# Recognition of a YciI-like protein by a nanobody

The target, a YciI-like protein from Pseudomonadota: MKNIFVVILRYIVPIETIDEYRSAHLNFLDHLYTKGVFITSGTQNPRSGGIMLAKAENRSALKTILAEDPFNVHNLAEYQIIEFTPTRYSEKFKAILDETQ

The starting nanobody: QVQLVESGGGSVQAGGSLRLSCAASGSLSSISVLGWFRQAPGKEREGVAALDTRDGSTYYANSVKGRFTVSLDNAKNTVYLQMNSLKPEDTALYYCAAARFEILQPLSLGLYDYWGQGTQVTVSA

The site combined the target's strand residues R10, E78, Y79, Q80, I81 and I82 with its helical residues R59, K63, L66 and N72. The binder's CDR3 lay along the strands, while CDR2 approached R59 and K63. Nanobody numbering is sequential rather than by an antibody scheme.

All structures and outcomes here were predicted by computation, and none was tested at the bench. Each step made substitutions in the parent, the best design up to that point.

## CDR3 along the target's strands

The first step was F101->M/S108->M. Binder F101 had rested on target Q80 and I82, and S108 on target E78. In this variant, the predicted interaction was greatly weakened. No reliable bound arrangement emerged, so the loss of the flat ring could not be separated from the added bulk at 108.

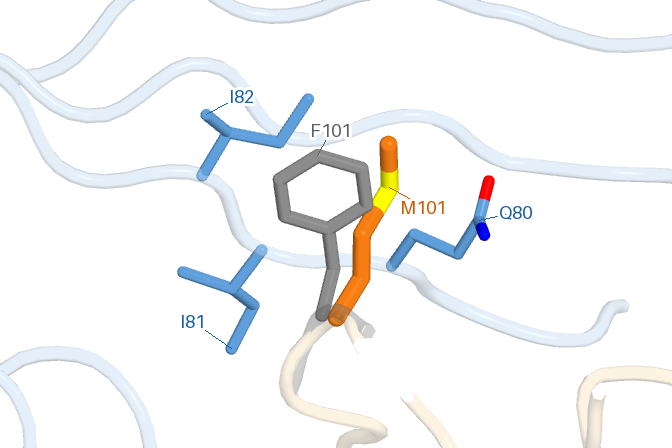
F101->M near target Q80, I81 and I82, with the old side chain in gray, the new one in orange and the target's residues in blue. In every panel, a dashed line is a polar contact in that particular model; the text follows the consensus of the predictions, so the two can differ.

L111->K changed a leucine that lay across target E78, Y79 and Q80. The mutant was expected to bind far less avidly than the parent, and its position on the target was uncertain. Despite the nearby acid, this surface probably suited a nonpolar side chain better than a flexible, charged one.

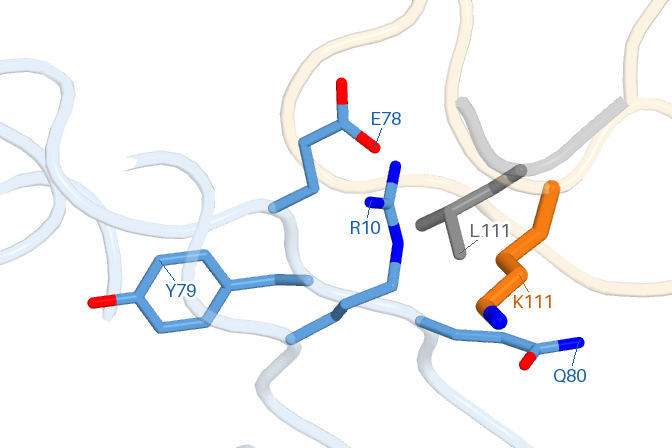
L111->K beside target R10, E78, Y79 and Q80.

E102->I replaced a glutamate that formed salt bridges with target R59 and K63 and a backbone hydrogen bond with target I81. Modelled binding moved downward relative to the parent. Isoleucine kept the backbone bond and packed against all three residues, while binder D55 gained a salt bridge with K63. These contacts apparently could not make up for an acid placed between two positive charges.

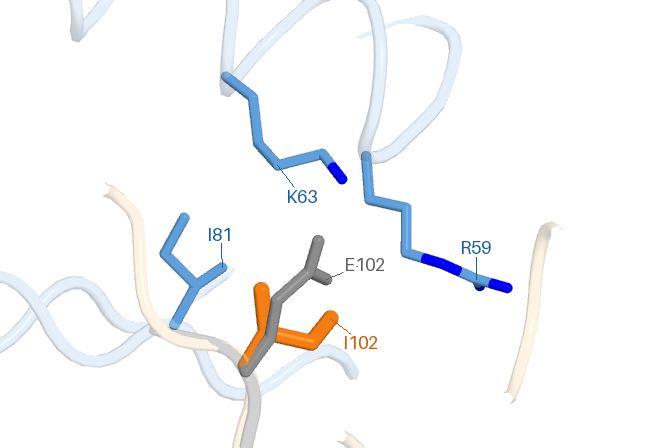
E102->I with target R59, K63 and I81.

F101->I/I103->F exchanged two CDR3 residues, the first packed on target Q80 and I82, the second only grazing target Y79. The exchange made the predicted interaction much weaker and left no dependable model of the complex. The loop's composition was unchanged, so the placement of its side chains seemed to matter.

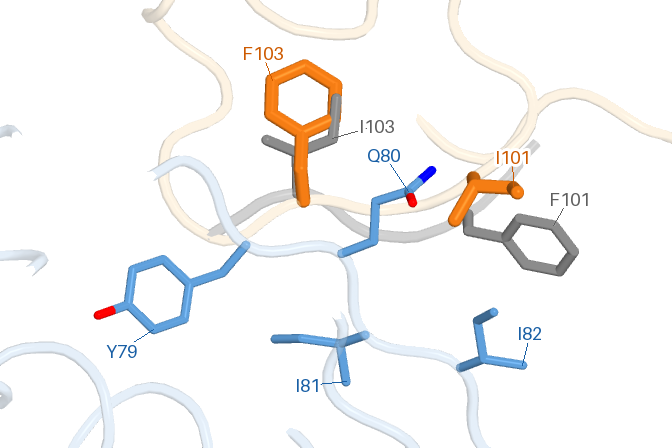
F101->I/I103->F beside target Y79, Q80, I81 and I82.

In S108->G/G110->P, the serine had touched target E78, and the glycine's backbone had hydrogen-bonded to target R10 and E78. The variant's computed affinity was far lower than the parent's, with no clear docking position. Proline lacks an amide hydrogen and restricts the backbone, which may have disrupted these bonds, although the new glycine could also have loosened the loop.

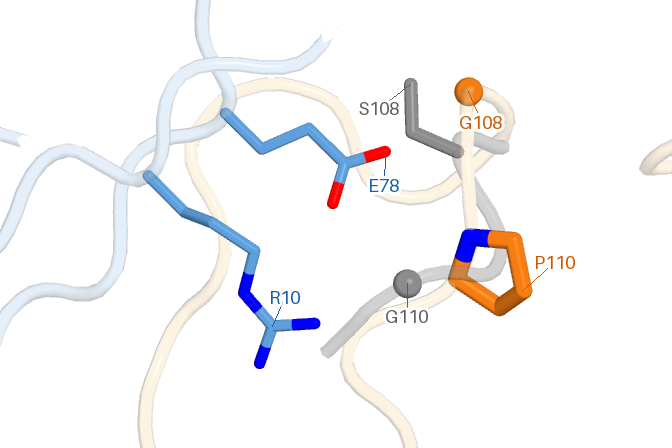
S108->G/G110->P near target R10 and E78.

## The pocket beside the helices and its charged surroundings

L104->F enlarged a leucine nestled among target K63, L66, N72 and Y79, whose backbone also bonded to that of Y79. The predicted result was a large loss of binding. The variant could not be placed with confidence, perhaps because the rigid ring did not fit the pocket.

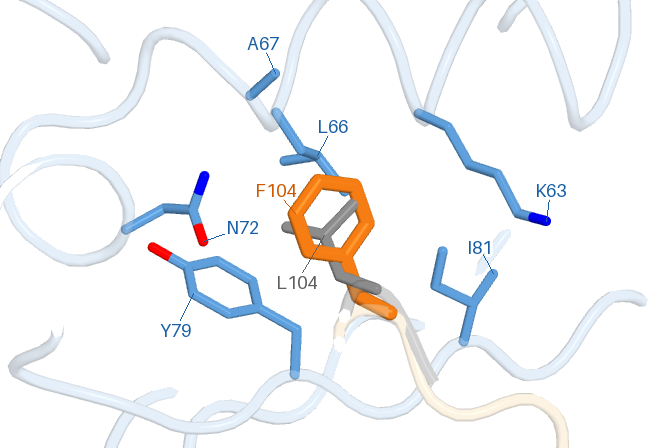
L104->F among target K63, L66, A67, N72, Y79 and I81.

E102->G/L104->I altered both the acid paired with target R59 and K63 and the leucine in the pocket. The modelled interaction was weakened. G102 kept only the backbone bond to target I81, though binder D55 again paired with K63. I104 retained the pocket contacts and reached I81, but lost the backbone bond to Y79. Either the missing charge or the branching close to the backbone could have been responsible.

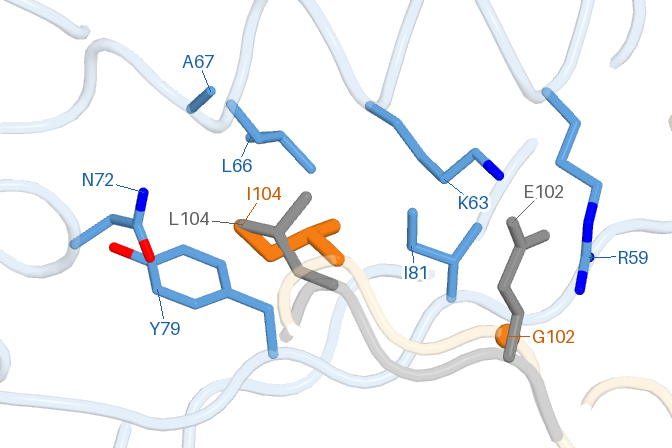
E102->G/L104->I with target R59, K63, L66, A67, N72, Y79 and I81.

F101->W/G110->R enlarged the ring on target Q80 and I82 and replaced the glycine bonded to target R10 and E78. This mutant was predicted to bind much less avidly than the parent. W101 kept the same partners. R110 touched target I12 and formed a salt bridge with E78, but lost the backbone bonds and brought positive charge close to R10. That trade may have been costly, though the tryptophan could have contributed.

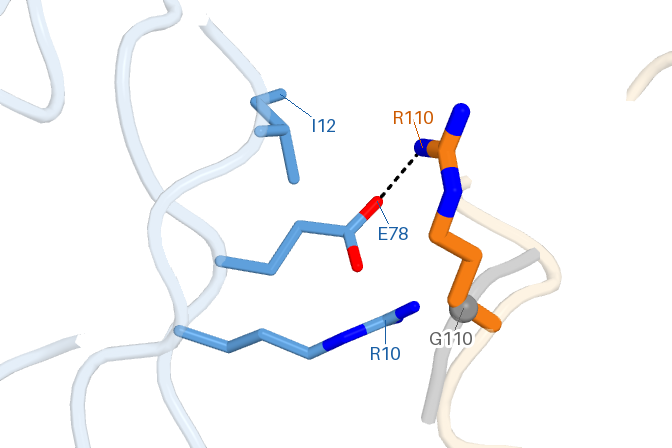
G110->R beside target R10, I12 and E78.

R54->D reversed the charge of a CDR2 arginine that had pressed against target R59, itself positive. According to the model, binding moved upward, and the variant became the parent. D54 still packed on R59, without a salt bridge, and binder E102 gained packing on target I81. Relief of charge repulsion was the likeliest explanation.

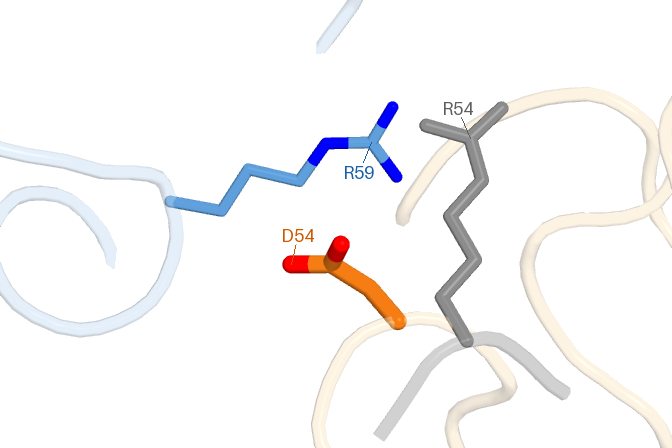
R54->D next to target R59.

L104->S/S108->E replaced the leucine among target K63, L66, N72 and Y79 and the serine on target E78. Relative to the new parent, it made the computed interaction much weaker, and no trustworthy complex was obtained. Serine would probably leave the pocket underfilled, while glutamate would face another acid.

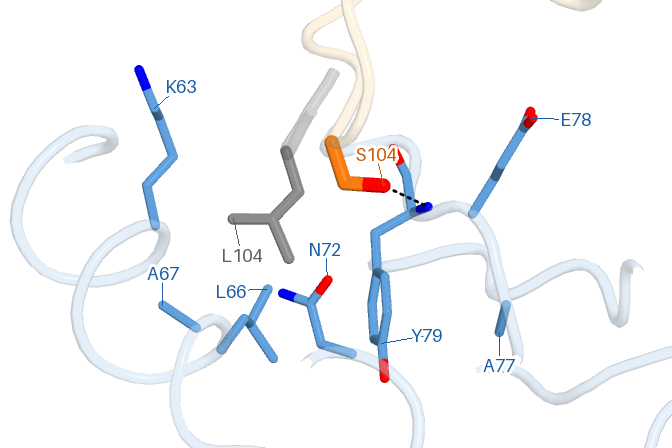
L104->S among target K63, L66, A67, N72, A77, E78 and Y79.

L111->I swapped the leucine on target E78, Y79 and Q80 for its isomer. The variant's predicted affinity was lower than the parent's. Isoleucine touched the same three residues, so the contacts did not explain the decline; its shape may simply have fitted less well.

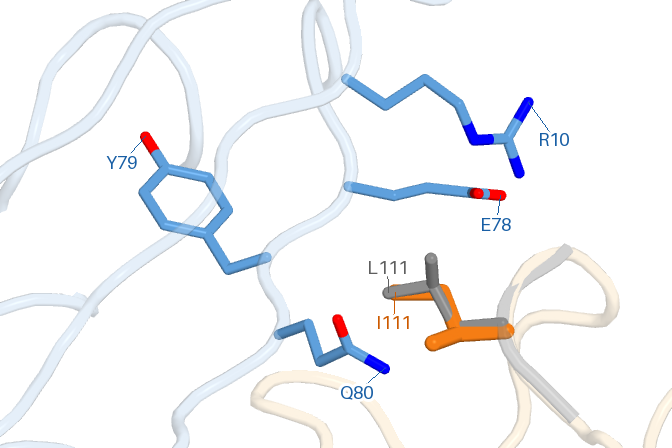
L111->I with target R10, E78, Y79 and Q80.

D54->A/L104->F shortened the residue on target R59 and enlarged the one in the pocket by target L66 and Y79. The expected result was a severe loss of binding, without a credible bound structure. L104->F had done as much alone, so the step revealed little about alanine at 54.

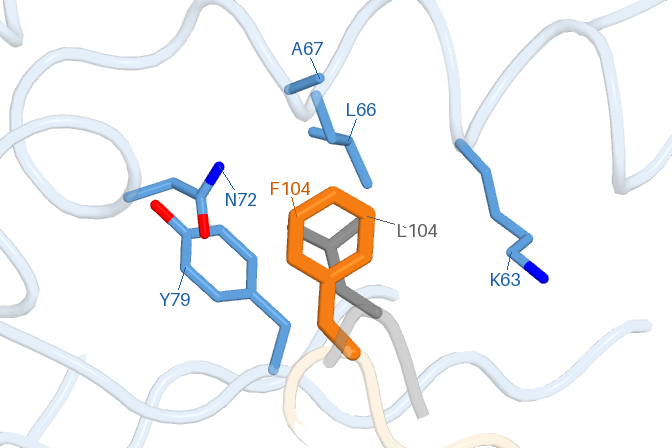
L104->F beside target K63, L66, A67, N72 and Y79.

## The strand face around E78 and Q80

D54->Y/L111->F put aromatic rings in place of the aspartate on target R59 and the leucine on target E78, Y79 and Q80. The predicted interaction was strengthened, and both substitutions were carried into the next parent. Y54 packed on R59, while F111 kept leucine's partners and extended to target I8 and R10. Hydrogen bonds also appeared from binder D55 to target S60 and from the G110 backbone to E78. Broader coverage of the strands plausibly helped, but the step did not separate the two rings' contributions.

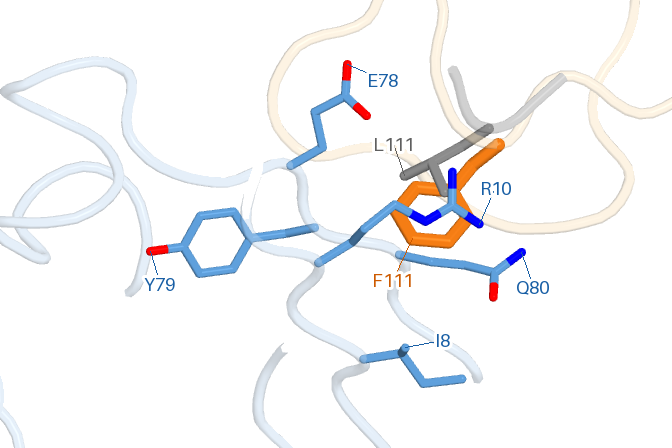
L111->F with target I8, R10, E78, Y79 and Q80.

F111->G removed the ring that spanned target I8, R10, E78, Y79 and Q80. The mutant was expected to bind far less avidly than the parent. Glycine only brushed R10 and Q80, and the neighbouring G110 lost its bond to E78. The ring thus appeared both to cover the surface and to steady the loop.

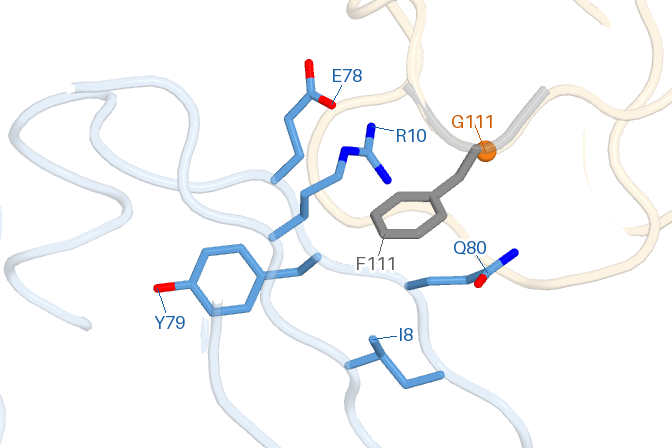
F111->G beside target I8, R10, E78, Y79 and Q80.

S108->A/F111->L removed the serine hydroxyl by target E78 and returned the ring on the strand face to leucine. Computed binding moved downward. A108 scarcely reached E78, and L111 lost target I8 and R10, although the G110 backbone regained a bond to R10. The decline was consistent with a preference for phenylalanine, but alanine may have shared the cost.

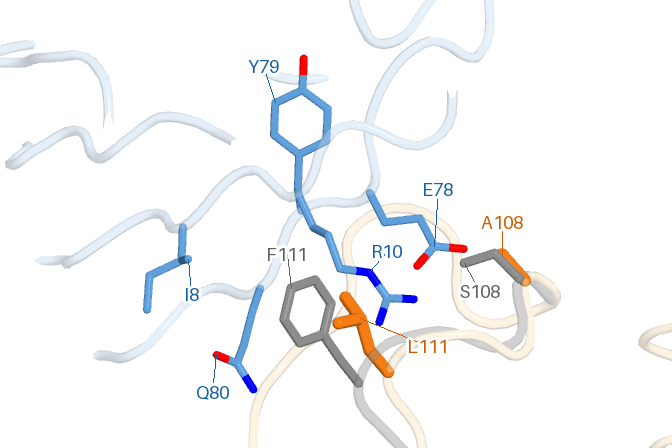
S108->A/F111->L with target I8, R10, E78, Y79 and Q80.

F111->I changed only the residue stretching from target I8 to Q80. It made the modelled interaction much weaker than the parent's. Isoleucine touched just E78, Y79 and Q80. Taken with the earlier L111->I, this suggested that hydrophobicity alone was insufficient, and that shape and reach both counted.

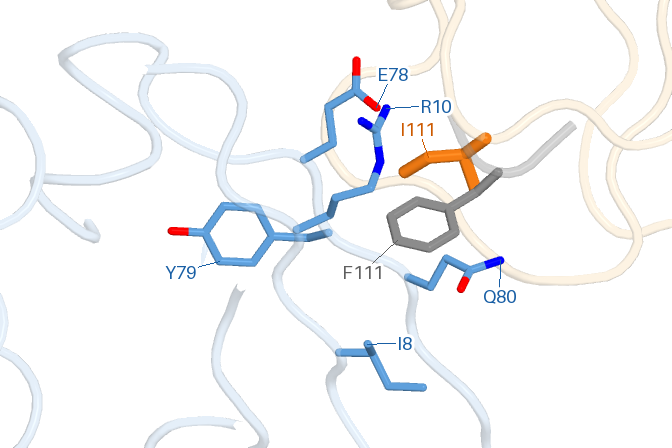
F111->I near target I8, R10, E78, Y79 and Q80.

## The backbone pairing with Y79 and I81

In L104->T/G110->R, the leucine had packed on target K63, L66, A67, N72 and Y79, and the glycine had bonded to target E78. The variant's predicted affinity was far below the parent's. T104 kept the backbone pairing with Y79 and added a hydrogen bond there, but lost every helical contact. R110 again paired with E78 while crowding the positive R10, and binder S108 left E78. New contacts from binder D55 and Q105 did not compensate. The emptied pocket and the arginine were both plausible causes.

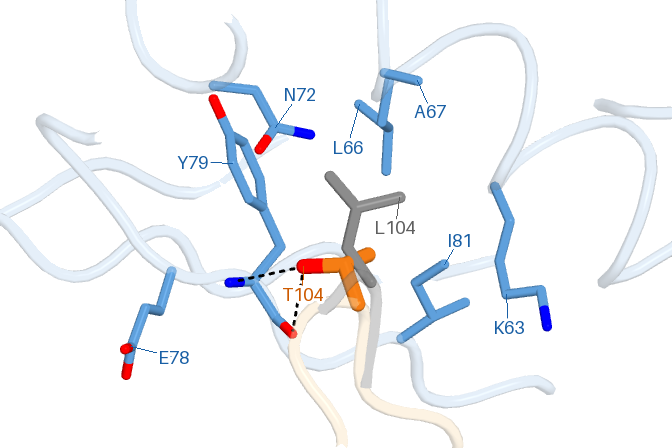
L104->T among target K63, L66, A67, N72, E78, Y79 and I81.

E102->P/S108->R replaced the acid bridging target R59 and K63 and the serine on target E78. The modelled result was a large loss of binding. P102 kept the backbone bond to target I81 and packed on R59 and I81, but both salt bridges vanished, as did hydrogen bonds from binder S32 to R59 and binder D55 to target S60. R108 touched target I12 and E78 and hydrogen-bonded to N75. As in the other changes at 102, the missing acid probably mattered, though the arginine's share was unknown.

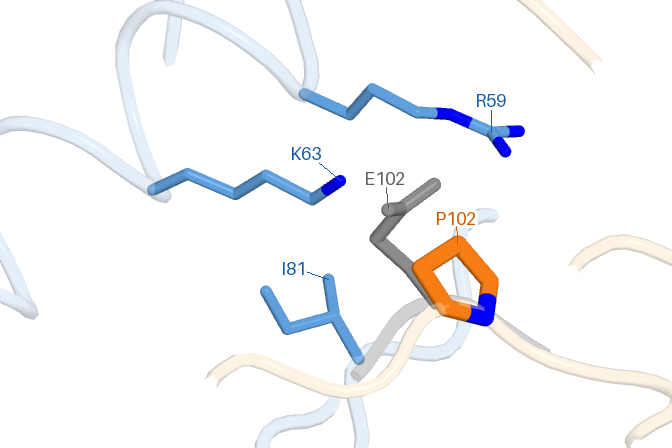
E102->P with target R59, K63 and I81.

## The assembled interface

The best design overall carried R54->Y/L111->F relative to the start: QVQLVESGGGSVQAGGSLRLSCAASGSLSSISVLGWFRQAPGKEREGVAALDTYDGSTYYANSVKGRFTVSLDNAKNTVYLQMNSLKPEDTALYYCAAARFEILQPLSLGFYDYWGQGTQVTVSA

It was predicted to bind better than the starting nanobody, with moderate confidence in the modelled interface.

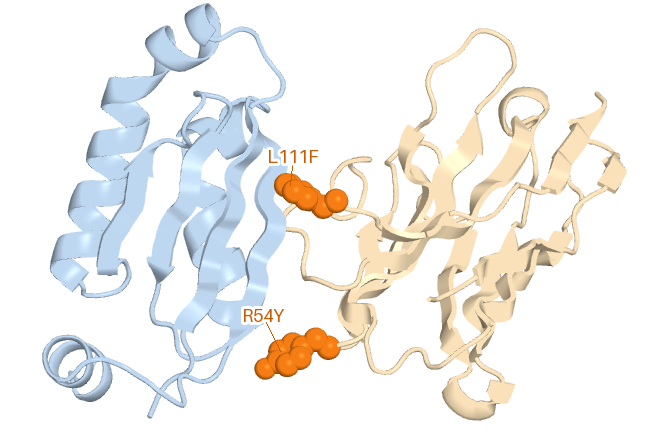
The whole final complex, with the target in pale blue, the binder in pale orange and the side chains that differ from the start as orange spheres.

## What the target wants

The predictions favored a CDR3 whose backbone paired with target I81 and Y79, through binder positions 102 and 104. At 102 they favored glutamate, which engaged target R59 and K63, supported by binder D52 on K63. At 104 they favored leucine, which filled the pocket lined by target K63, L66, A67, N72 and Y79. At 111, phenylalanine covered the strand face most widely and belonged to the best design, whereas glycine, isoleucine and lysine fared poorly.

Beside target R59, the predictions favored an acidic or neutral aromatic residue at binder position 54 over arginine. They also supported keeping F101 on target Q80 and I82, and the small S108 and G110 by target E78, although these three were only ever changed alongside other residues.

The changes to avoid, on this computed evidence, were removing the acid at 102, enlarging or shrinking the leucine at 104, and bringing positive charge close to target R59 or, less certainly, R10.